The target was the GTP-binding and nucleic acid-binding protein YchF from Bacteria, possibly a single domain of it, and the binder was a minibinder of 77 residues.

Target sequence: MQEVRAWTFKQGMTAPQCAGIIHTDFERGFIRAEVTSYDDYVQYGGESGAKEAGRQRLEGKEYIMQDGDIVHFRFNV
Starting binder sequence: QSEFARLIDSLSDEELHEVMSKFEKENLGEGMSLPLEIRASKDGKLYLDAADSDDEEDKELNKKMKDALREAVKEAQ

The two are predicted to dock like this:
């Protein structure tokens, strides 16, 4: 049995809404996200490779979370 | 699985909320932000981890966050 903690999200939720499932302060204080798609993550051998290839994107509060996304977000409260 | 993820997995939702709220109050002053990573899986799950960063302030905050999580896990035992 794997002991990795996970939370459930629904299709169509924004990145701040997804962060808010984990902690309400993450949604309230959400600033911006750096997004790497699943396909780019795999194709370029990880986030660092995707970033070096110019594939990582800056997204705002309206970004709709996609399956497989890796999202680095910043927040303040 | 990173140490950050293991520590988070050892806490209840309520314990995680409390340690994150306390950390924010004690360590995030005005104008400061905390980088976190959320990964969305293809089966509708979200996973939380510390964000990798080359910024020394981000590294310091992540180290302090990990210390706060270690302390919370000890208190939960």
């Amino acid at each position: 049995m794997q002991e990795v903690r996970a939370w459930t999200f629904k299709q169509g939720m924004t990145a701040p809404q997804c962060a808010g499932i984990i902690h309400t302060d993450f949604e309230r204080g959400f600033i911006r996200a750096e997004v790497t798609s699943y396909d780019d993550y795999v194709q370029y051998g990880g986030e660092s490779g995707a970033k070096e290839a110019g594939r990582q994107r800056l997204e705002g509060k309206e970004y709709i979370m996609q399956d497989g996304d890796i999202v680095h977000f910043r927040f303040n409260v | 699985q990173s140490e950050f993820a293991r520590l988070i997995d050892s806490l209840s939702d309520e314990e995680l909320h409390e340690v994150m709220s306390k950390f924010e109050k004690e360590n995030l002053g005005e104008g400061m932000s905390l980088p976190l990573e959320i990964r969305a899986s293809k089966d509708g799950k979200l996973y939380l981890d510390a964000a990798d960063s080359d910024d020394e302030e981000d590294k310091e905050l992540n180290k302090k966050m990990k210390d706060a999580l270690r302390e919370a896990v000890k208190e939960a035992q």

All structures and all effects on binding described here came from computation and not from measurement, so they are best read as reasonable guesses.

The first mutant, S12R/D58G, was compared with the starting sequence. S12, in a binder loop, made only marginal contact with target R5, while D58, in the third helix of the binder, formed a salt bridge with target R74. The double mutation was predicted to be strongly damaging, and the parent sequence was kept. R12 still made only slight contact with R5, and G58 had no steady contact with the target. L34 and L36 in the binder's first strand also lost backbone hydrogen bonds to F75 and F73. Loss of the acidic partner of R74 probably contributed, as may the placing of a positive charge near R5, but the two mutations were not separated.

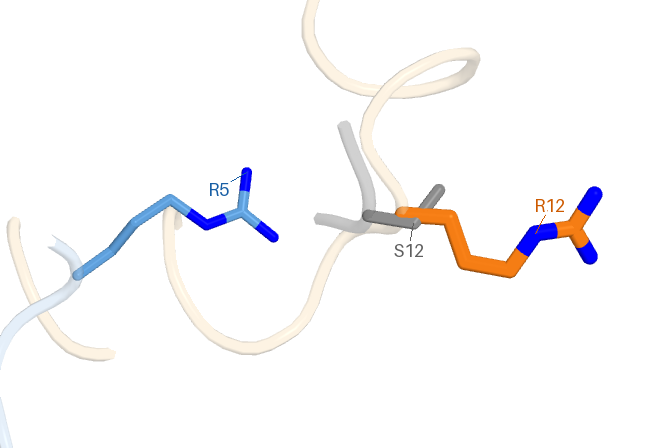
Close-up of S12R, with the old side chain in gray, the new one in orange and target residue R5 in blue. Each close-up shows one of several predicted models, with close polar atoms joined by dashes; only those that persist from model to model count as bonds in the text.

The D13E/P35L mutant altered a helix 2 residue and a strand 1 residue. In the parent sequence, D13 formed a salt bridge with target R5, and P35 lay against target R74. The calculation disfavored the pair, and neither mutation was carried forward. The binder was placed differently on the target: E13 now sat near target D39, a residue of like charge, and also touched V42, while L35 was buried among W7, F9, C18 and M65. The exchange of an attractive charge pair for a repulsive one may explain part of the loss, although the shift in pose makes any single cause uncertain.

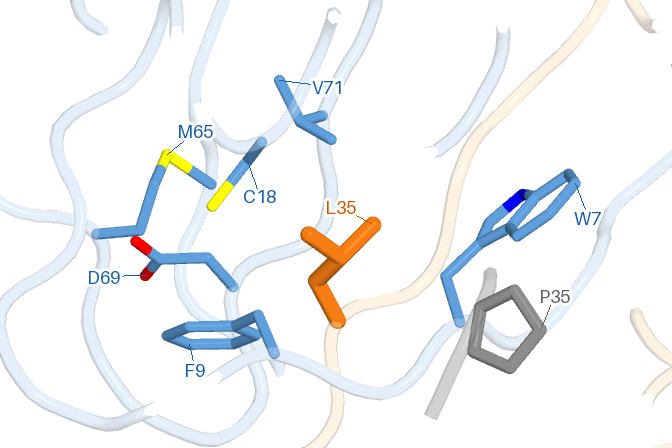
Close-up of P35L, with the old binder laid onto the new pose, near target residues W7, F9, C18, M65, D69 and V71.

Y47F was tested alone. Y47, in the binder's second strand, rested against target V4, R5 and A6. Predicted binding was stronger for the mutant, and F47 became part of the parent sequence. The phenylalanine touched the same three residues, so the only change was removal of the hydroxyl group. That group had made no listed hydrogen bond to the target, and a plausible reading is that its polarity was a small cost without a return.

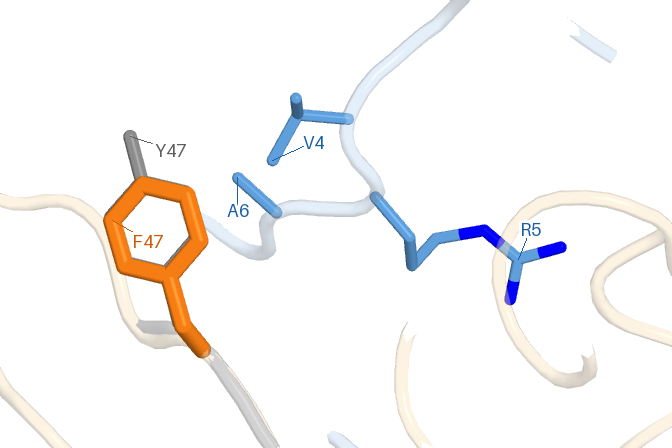
Close-up of Y47F beside target residues V4, R5 and A6.

L34M/D52P was built on the sequence containing F47. L34, in strand 1, packed against target F75 and paired with it through a backbone hydrogen bond. D52, in a loop, made slight contact with target H72. The double mutation was predicted to be advantageous, and both changes were retained. M34 preserved the packing and the backbone hydrogen bond to F75, while P52 now packed against H72. The added nonpolar contact at H72 is a likely source of some of the gain, but the contribution of M34 cannot be told apart from it.

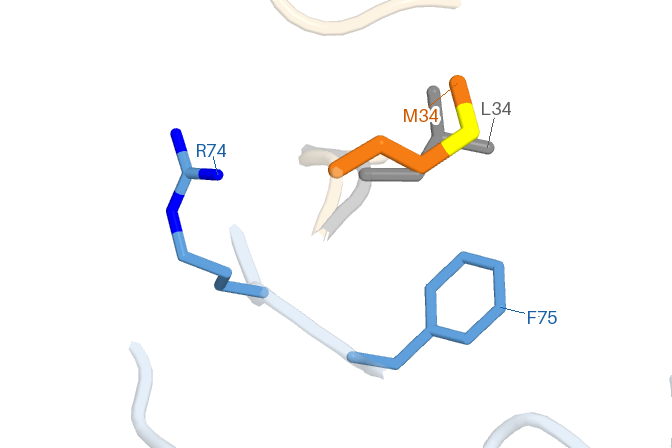
Close-up of L34M beside target residues R74 and F75.

The A51S/P52H mutant changed two neighboring loop residues, both of which packed against target H72 in the parent sequence. The pair was expected to reduce affinity by a large margin, and A51 and P52 were restored. S51 formed a hydrogen bond to H72, and H52 formed one to target E47. Elsewhere, however, H17 lost its backbone hydrogen bond to H23, and M20 lost its packing on H23 and F26. New polar contacts therefore did not make up for what was lost, and small nonpolar side chains may simply suit the surface near H72 better.

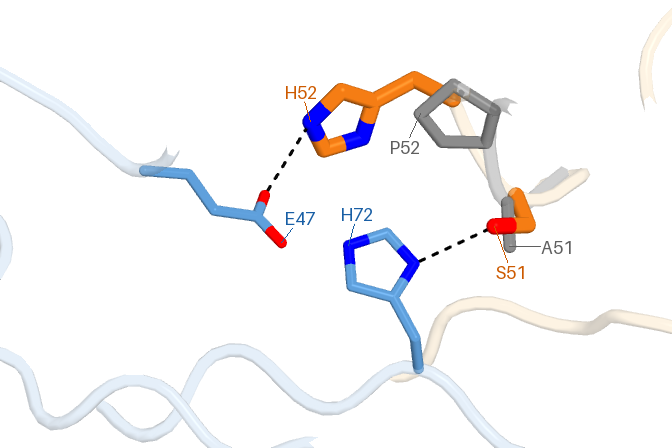
Close-up of A51S and P52H beside target residues E47 and H72.

M32Y/I38F combined a loop position with one in strand 1. M32 only grazed target N76. I38 packed against A19, I22 and F73 of the target and shared a backbone hydrogen bond with V71. The calculation strongly disfavored this mutant, and the parent sequence was unchanged. Y32 gained a backbone hydrogen bond to N76, and F38 kept every contact listed for I38; the one listed loss was between K42 and target D67. These contacts do not account for so large a drop. The greater bulk of an aromatic ring at position 38 may have strained the packing, but this remains a guess.

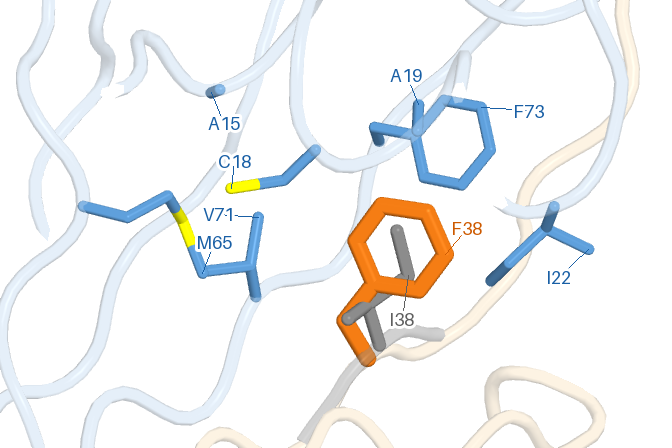
Close-up of I38F beside target residues A15, C18, A19, I22, M65, V71 and F73.

In M34I/K42G, the first mutation replaced the methionine that packed on and hydrogen-bonded through its backbone to target F75. The second removed the side chain of K42, a loop residue lying against target Y38 and D67. The mutant was predicted to be very harmful, and neither change was kept. I34 retained both contacts with F75, whereas G42 had only slight contact with D67 and G68. The effects extended to the binder's N-terminal half, where L11 and D13 lost their bonds to R5 and L16 no longer packed on W7. Loss of the lysine side chain, positively charged and close to D67, offers one likely reason, though M34I cannot be cleared.

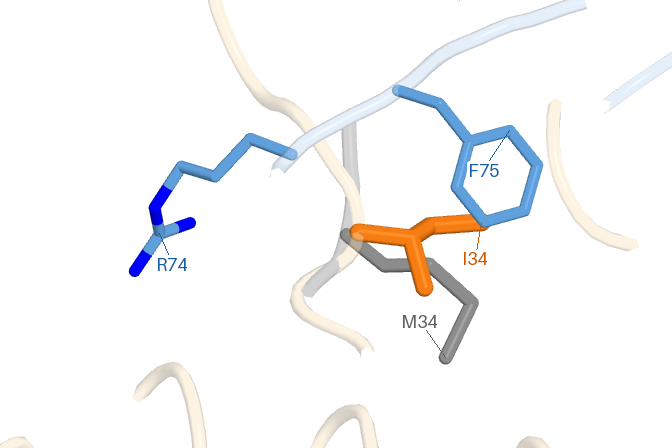
Close-up of M34I beside target residues R74 and F75.

S41R was a single mutation in strand 1. S41 was a small residue in light contact with target D67 and G68. Predicted binding was far weaker for the mutant, and S41 was retained. R41 stayed near D67 and G68 and also came close to F9, but none of these contacts was substantial. An arginine near an aspartate might have been expected to help, so the contacts give no clear explanation; the size of the side chain is the more likely problem.

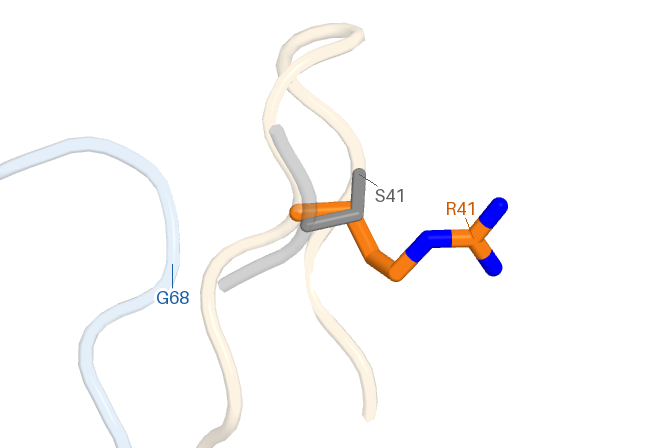
Close-up of S41R beside target residue G68.

E24L/I38L placed leucine at two sites. E24, in helix 2, packed against target D25, F75 and V77, with its negative charge close to that of D25. I38 was still packed on A19, I22 and F73, with its backbone bonded to V71. The mutant was favored by the calculation, and both leucines entered the parent sequence. L24 kept all three of its contacts without the like charge facing D25. L38 kept A19, F73 and the backbone bond, and exchanged I22 for C18 and M65. Relief of charge repulsion and a good fit for a branched aliphatic side chain are both reasonable explanations, but their shares are unknown.

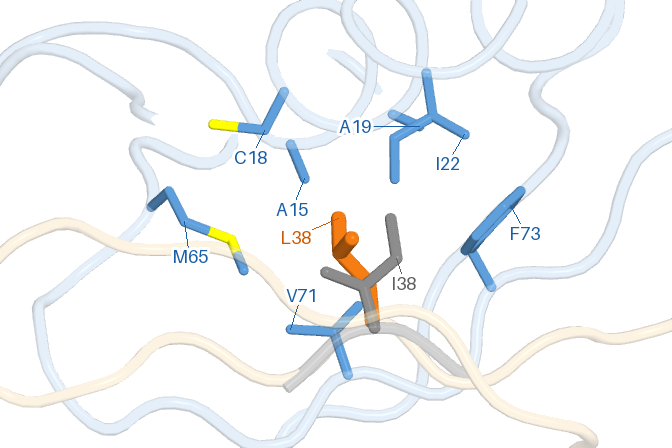
Close-up of I38L beside target residues A15, C18, A19, I22, M65, V71 and F73.

The next mutant was H17D/S53T. H17, in helix 2, packed against target H23, while S53, in a loop, had no steady contact with the target. The pair was predicted to be harmless, with binding about the same as before, and the parent sequence was left as it was. D17 replaced the packing with a hydrogen bond to H23, and T53 still had no steady contact. One polar interaction with H23 thus appeared to substitute for the packing it displaced.

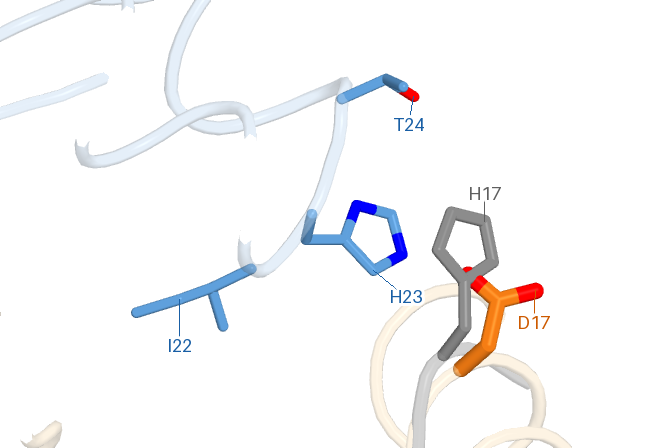
Close-up of H17D beside target residues I22, H23 and T24.

L16P/L38A/P52A affected three nonpolar contacts at once. L16, in helix 2, packed on target W7; L38 was buried against C18, A19, M65 and F73; and P52 lay against H72. The triple mutation was strongly disfavored, and all three residues were restored. P16 moved to R5, A38 kept its backbone bond to V71 but touched only F73 with its side chain, and A52 had little contact with H72. The shared effect was less nonpolar burial, which probably explains much of the loss. Proline also tends to disrupt helices, and the share of each mutation is unresolved.

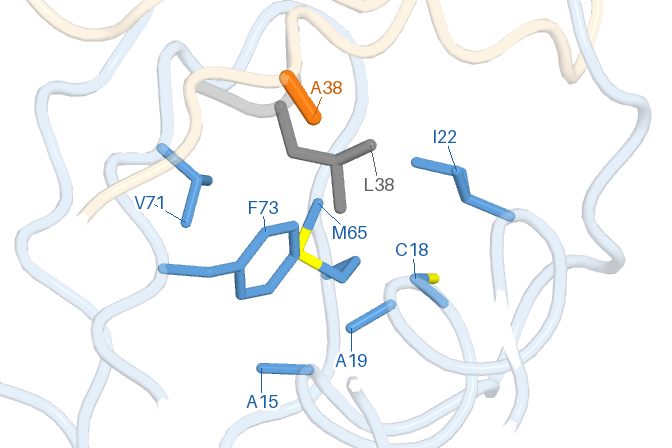
Close-up of L38A beside target residues A15, C18, A19, I22, M65, V71 and F73.

S21H/E37T/L38N changed one helix 2 residue and two adjacent strand 1 residues. S21 formed a hydrogen bond to target H23. E37 packed on I70 and H72 and formed a hydrogen bond to H72, although it was also near the like charge of E47. L38 filled the nonpolar site formed by C18, A19, M65 and F73. The mutant was expected to bind far more weakly, and the parent sequence was retained. The model could not place this binder with confidence, so there are no new contacts to interpret. A polar asparagine in the site of L38 is a likely contributor.

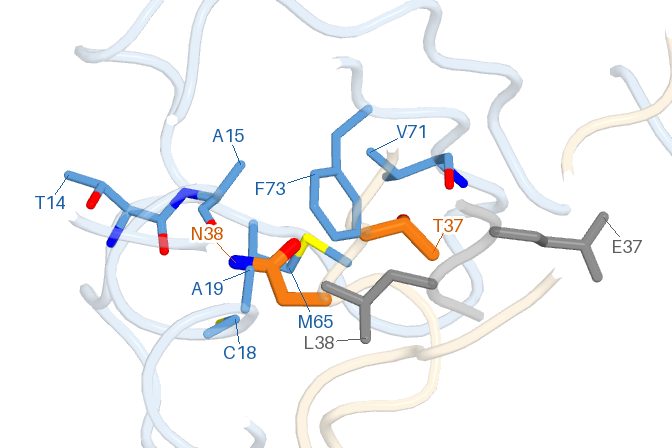
Close-up of E37T and L38N, with the variant laid onto the earlier design's pose, near target residues T14, A15, C18, A19, M65, V71 and F73.

M20I/M32E/P35V spanned helix 2, a loop and strand 1. M20 packed on target H23 and F26, M32 made slight contact with F75 and N76, and P35 lay against R74. Together the mutations were predicted to be helpful, and all three were carried forward. I20 kept the contacts of M20, E32 remained in light contact and also reached V77, and V35 turned from R74 to H72 and F73. Nearby, I8 now packed on W7 and S12 gained a backbone hydrogen bond to R5, while D9 lost its contacts with V4 and R5. The nonpolar packing of V35 on F73 may have helped, but the gain belongs to the set.

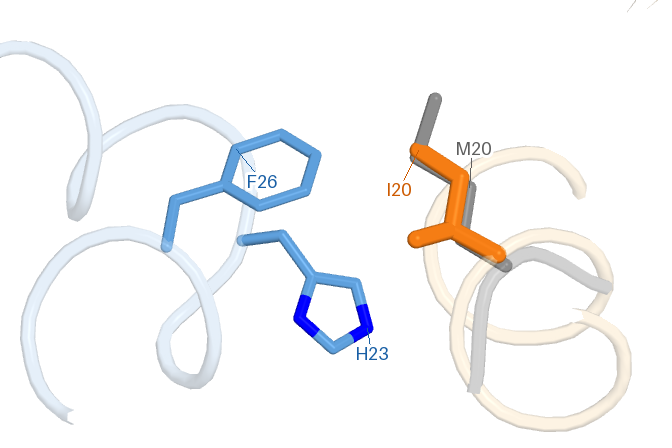
Close-up of M20I beside target residues H23 and F26.

S10R/L11P altered the end of the binder's first helix and the loop after it. S10 only brushed target Q2, and L11 made a backbone hydrogen bond to target R5. The mutant was disfavored, and the parent sequence was not replaced. R10 had no steady contact, whereas P11 kept the bond to R5. The neighboring residues I8 and S12 lost their own backbone bonds to R5, and A40 no longer packed on G68. The weaker hold on R5 fits the result, but which mutation caused it is unclear.

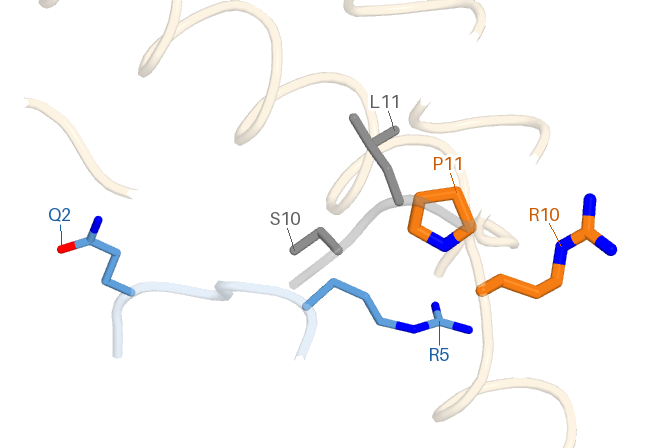
Close-up of S10R and L11P beside target residues Q2 and R5.

K45R exchanged one positively charged residue for another in strand 2, where K45 packed against target A6. The mutation was predicted to be tolerated, with essentially no change, and K45 was kept. R45 was close to R5, A6, W7 and T8 but touched each only lightly. Since charge was preserved and the position had offered only one modest contact, a neutral outcome is unsurprising.

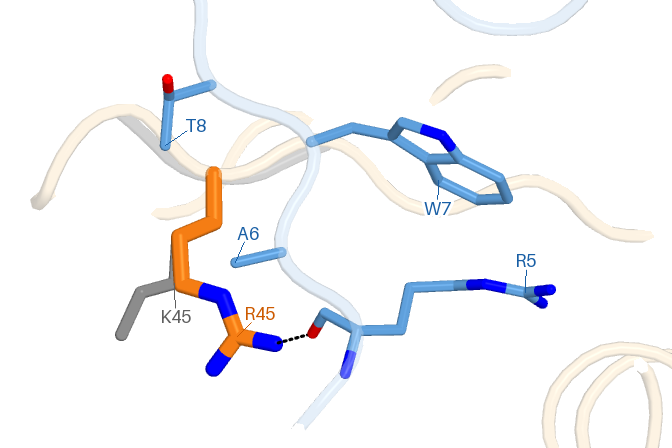
Close-up of K45R beside target residues R5, A6, W7 and T8.

I8N/L36D placed polar residues at two nonpolar positions. I8, in helix 1, packed on target W7 and formed a backbone hydrogen bond to R5. L36, in the middle of strand 1, packed on F26, F73 and F75 and was paired with F73 through the backbone. The mutant was predicted to be severely damaging, and both original residues were retained. No reliable position on the target was found for it. A negative charge among three phenylalanines is a probable cause, although I8N may have added to the harm.

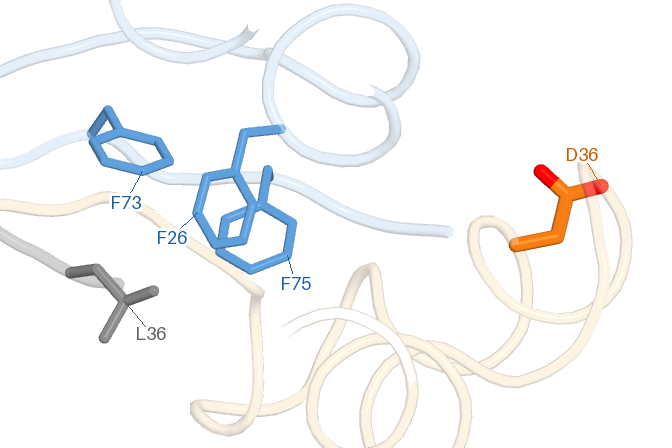
Close-up of L36D, with the variant laid onto the earlier design's pose, near target residues F26, F73 and F75.

H17Y/V35Y introduced two tyrosines. H17 packed on target H23 and formed a backbone hydrogen bond to it, and V35 packed on H72 and F73. Predicted binding was much weaker, and the parent sequence stood. The modelled complex was again too uncertain to yield contacts. The two larger side chains may have been hard to accommodate, but the result does not show whether one or both were at fault.

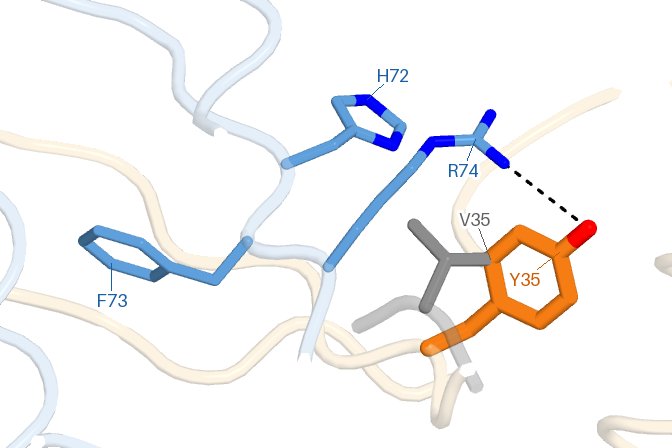
Close-up of V35Y beside target residues H72, F73 and R74.

In S33W/L38Y/K42G, S33 had a hydrogen bond to target R74 and packed against it, L38 occupied its site among C18, A19, M65 and F73, and K42 packed on Y38. The triple mutation was strongly disfavored, and none of it was adopted. The calculation gave no dependable arrangement of the two proteins. Added bulk at L38 and the missing lysine side chain could each have contributed, and S33W cannot be excluded.

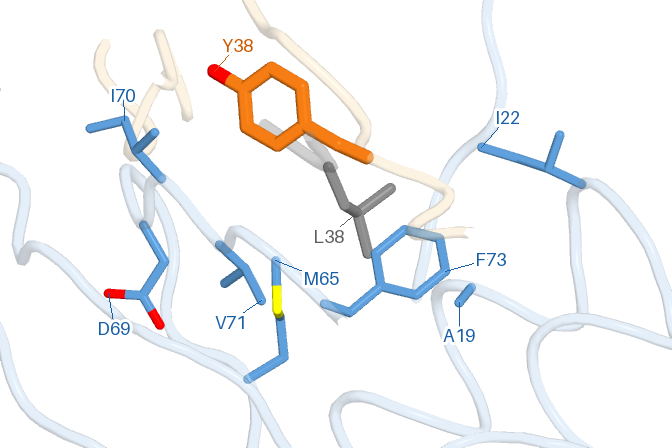
Close-up of L38Y, with the variant laid onto the earlier design's pose, near target residues A19, I22, M65, D69, I70, V71 and F73.

L11Q/M34F/G44H affected a loop and both strands. L11 made its backbone hydrogen bond to target R5, M34 packed on and was backbone-paired with F75, and G44, in strand 2, was backbone-paired with F9. The mutant was expected to reduce affinity greatly, and the parent sequence was kept. Q11 had no steady contact, F34 kept its backbone bond but moved its packing from F75 to F26, and H44 added packing on F9 and Q11. I8 and S12 also lost their bonds to R5. Gains around F9 evidently did not offset the changes elsewhere, among which the loss of contact with R5 is a likely factor.

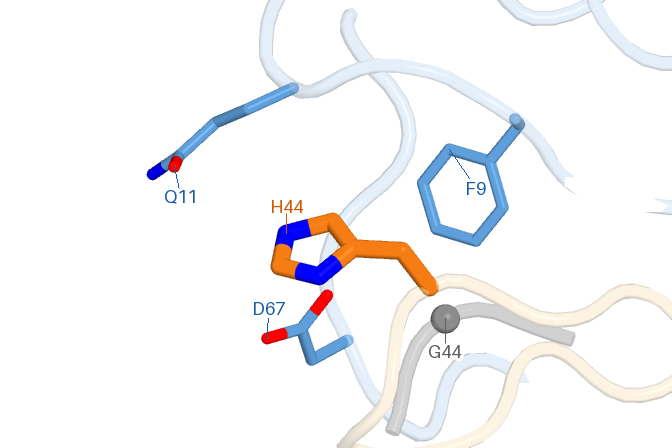
Close-up of G44H beside target residues F9, Q11 and D67.

The best sequence overall was therefore the one formed by M20I/M32E/P35V, which also carried Y47F, L34M, D52P, E24L and I38L. Its predicted binding was far stronger than that of the starting design, and its modelled interface was confident.

Final binder sequence: QSEFARLIDSLSDEELHEVISKFLKENLGEGESMVLELRASKDGKLFLDAAPSDDEEDKELNKKMKDALREAVKEAQ

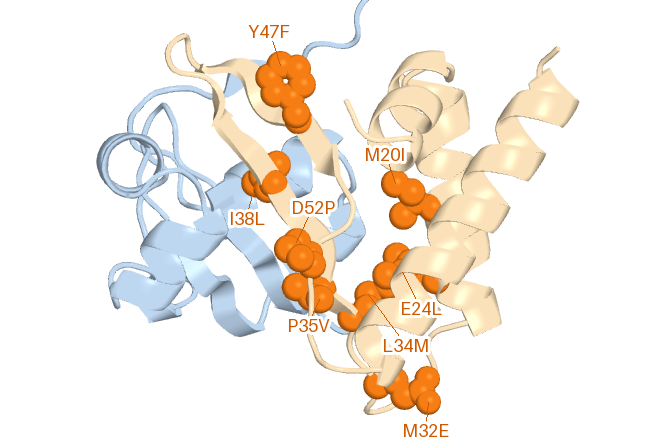
The whole final complex, with the target in pale blue, the binder in pale orange and the side chains that differ from the start shown as orange spheres.

The predictions favor a binder whose first strand, M34 to S41, pairs with the target strand around V71, F73 and F75, while G44 and L46 in the second strand pair with F9 and W7. The inward-facing positions need nonpolar side chains. At 38, leucine was in a favored mutant, whereas every mutant with phenylalanine, tyrosine, alanine or asparagine there was strongly disfavored, always alongside other mutations. L36 belongs among F26, F73 and F75, where a negative charge is best avoided. Methionine at 34 and valine at 35 came with gains, and the alternatives tried at both sites came with losses. In helix 2, I20 suits H23 and F26, and L24 avoids placing a negative charge beside D25.

Around this core, charge should be matched to the target: D13 to R5 and D58 to R74. The loop backbone at I8, L11 and S12 should remain free to bond with R5. Near H72, A51 and P52 favor compact nonpolar residues. K42 is best kept, since both mutants lacking it fared badly, though never on its own account alone. S41 should stay small, the clearest warning here because S41R was tested singly. Y47F was also isolated and favored, although F47 has no steady target contact in the final model, so its benefit there is less easily explained. Positions 17 and 45 appear more forgiving: aspartate and arginine, respectively, were tolerated, but tyrosine at 17 appeared in a strongly disfavored mutant.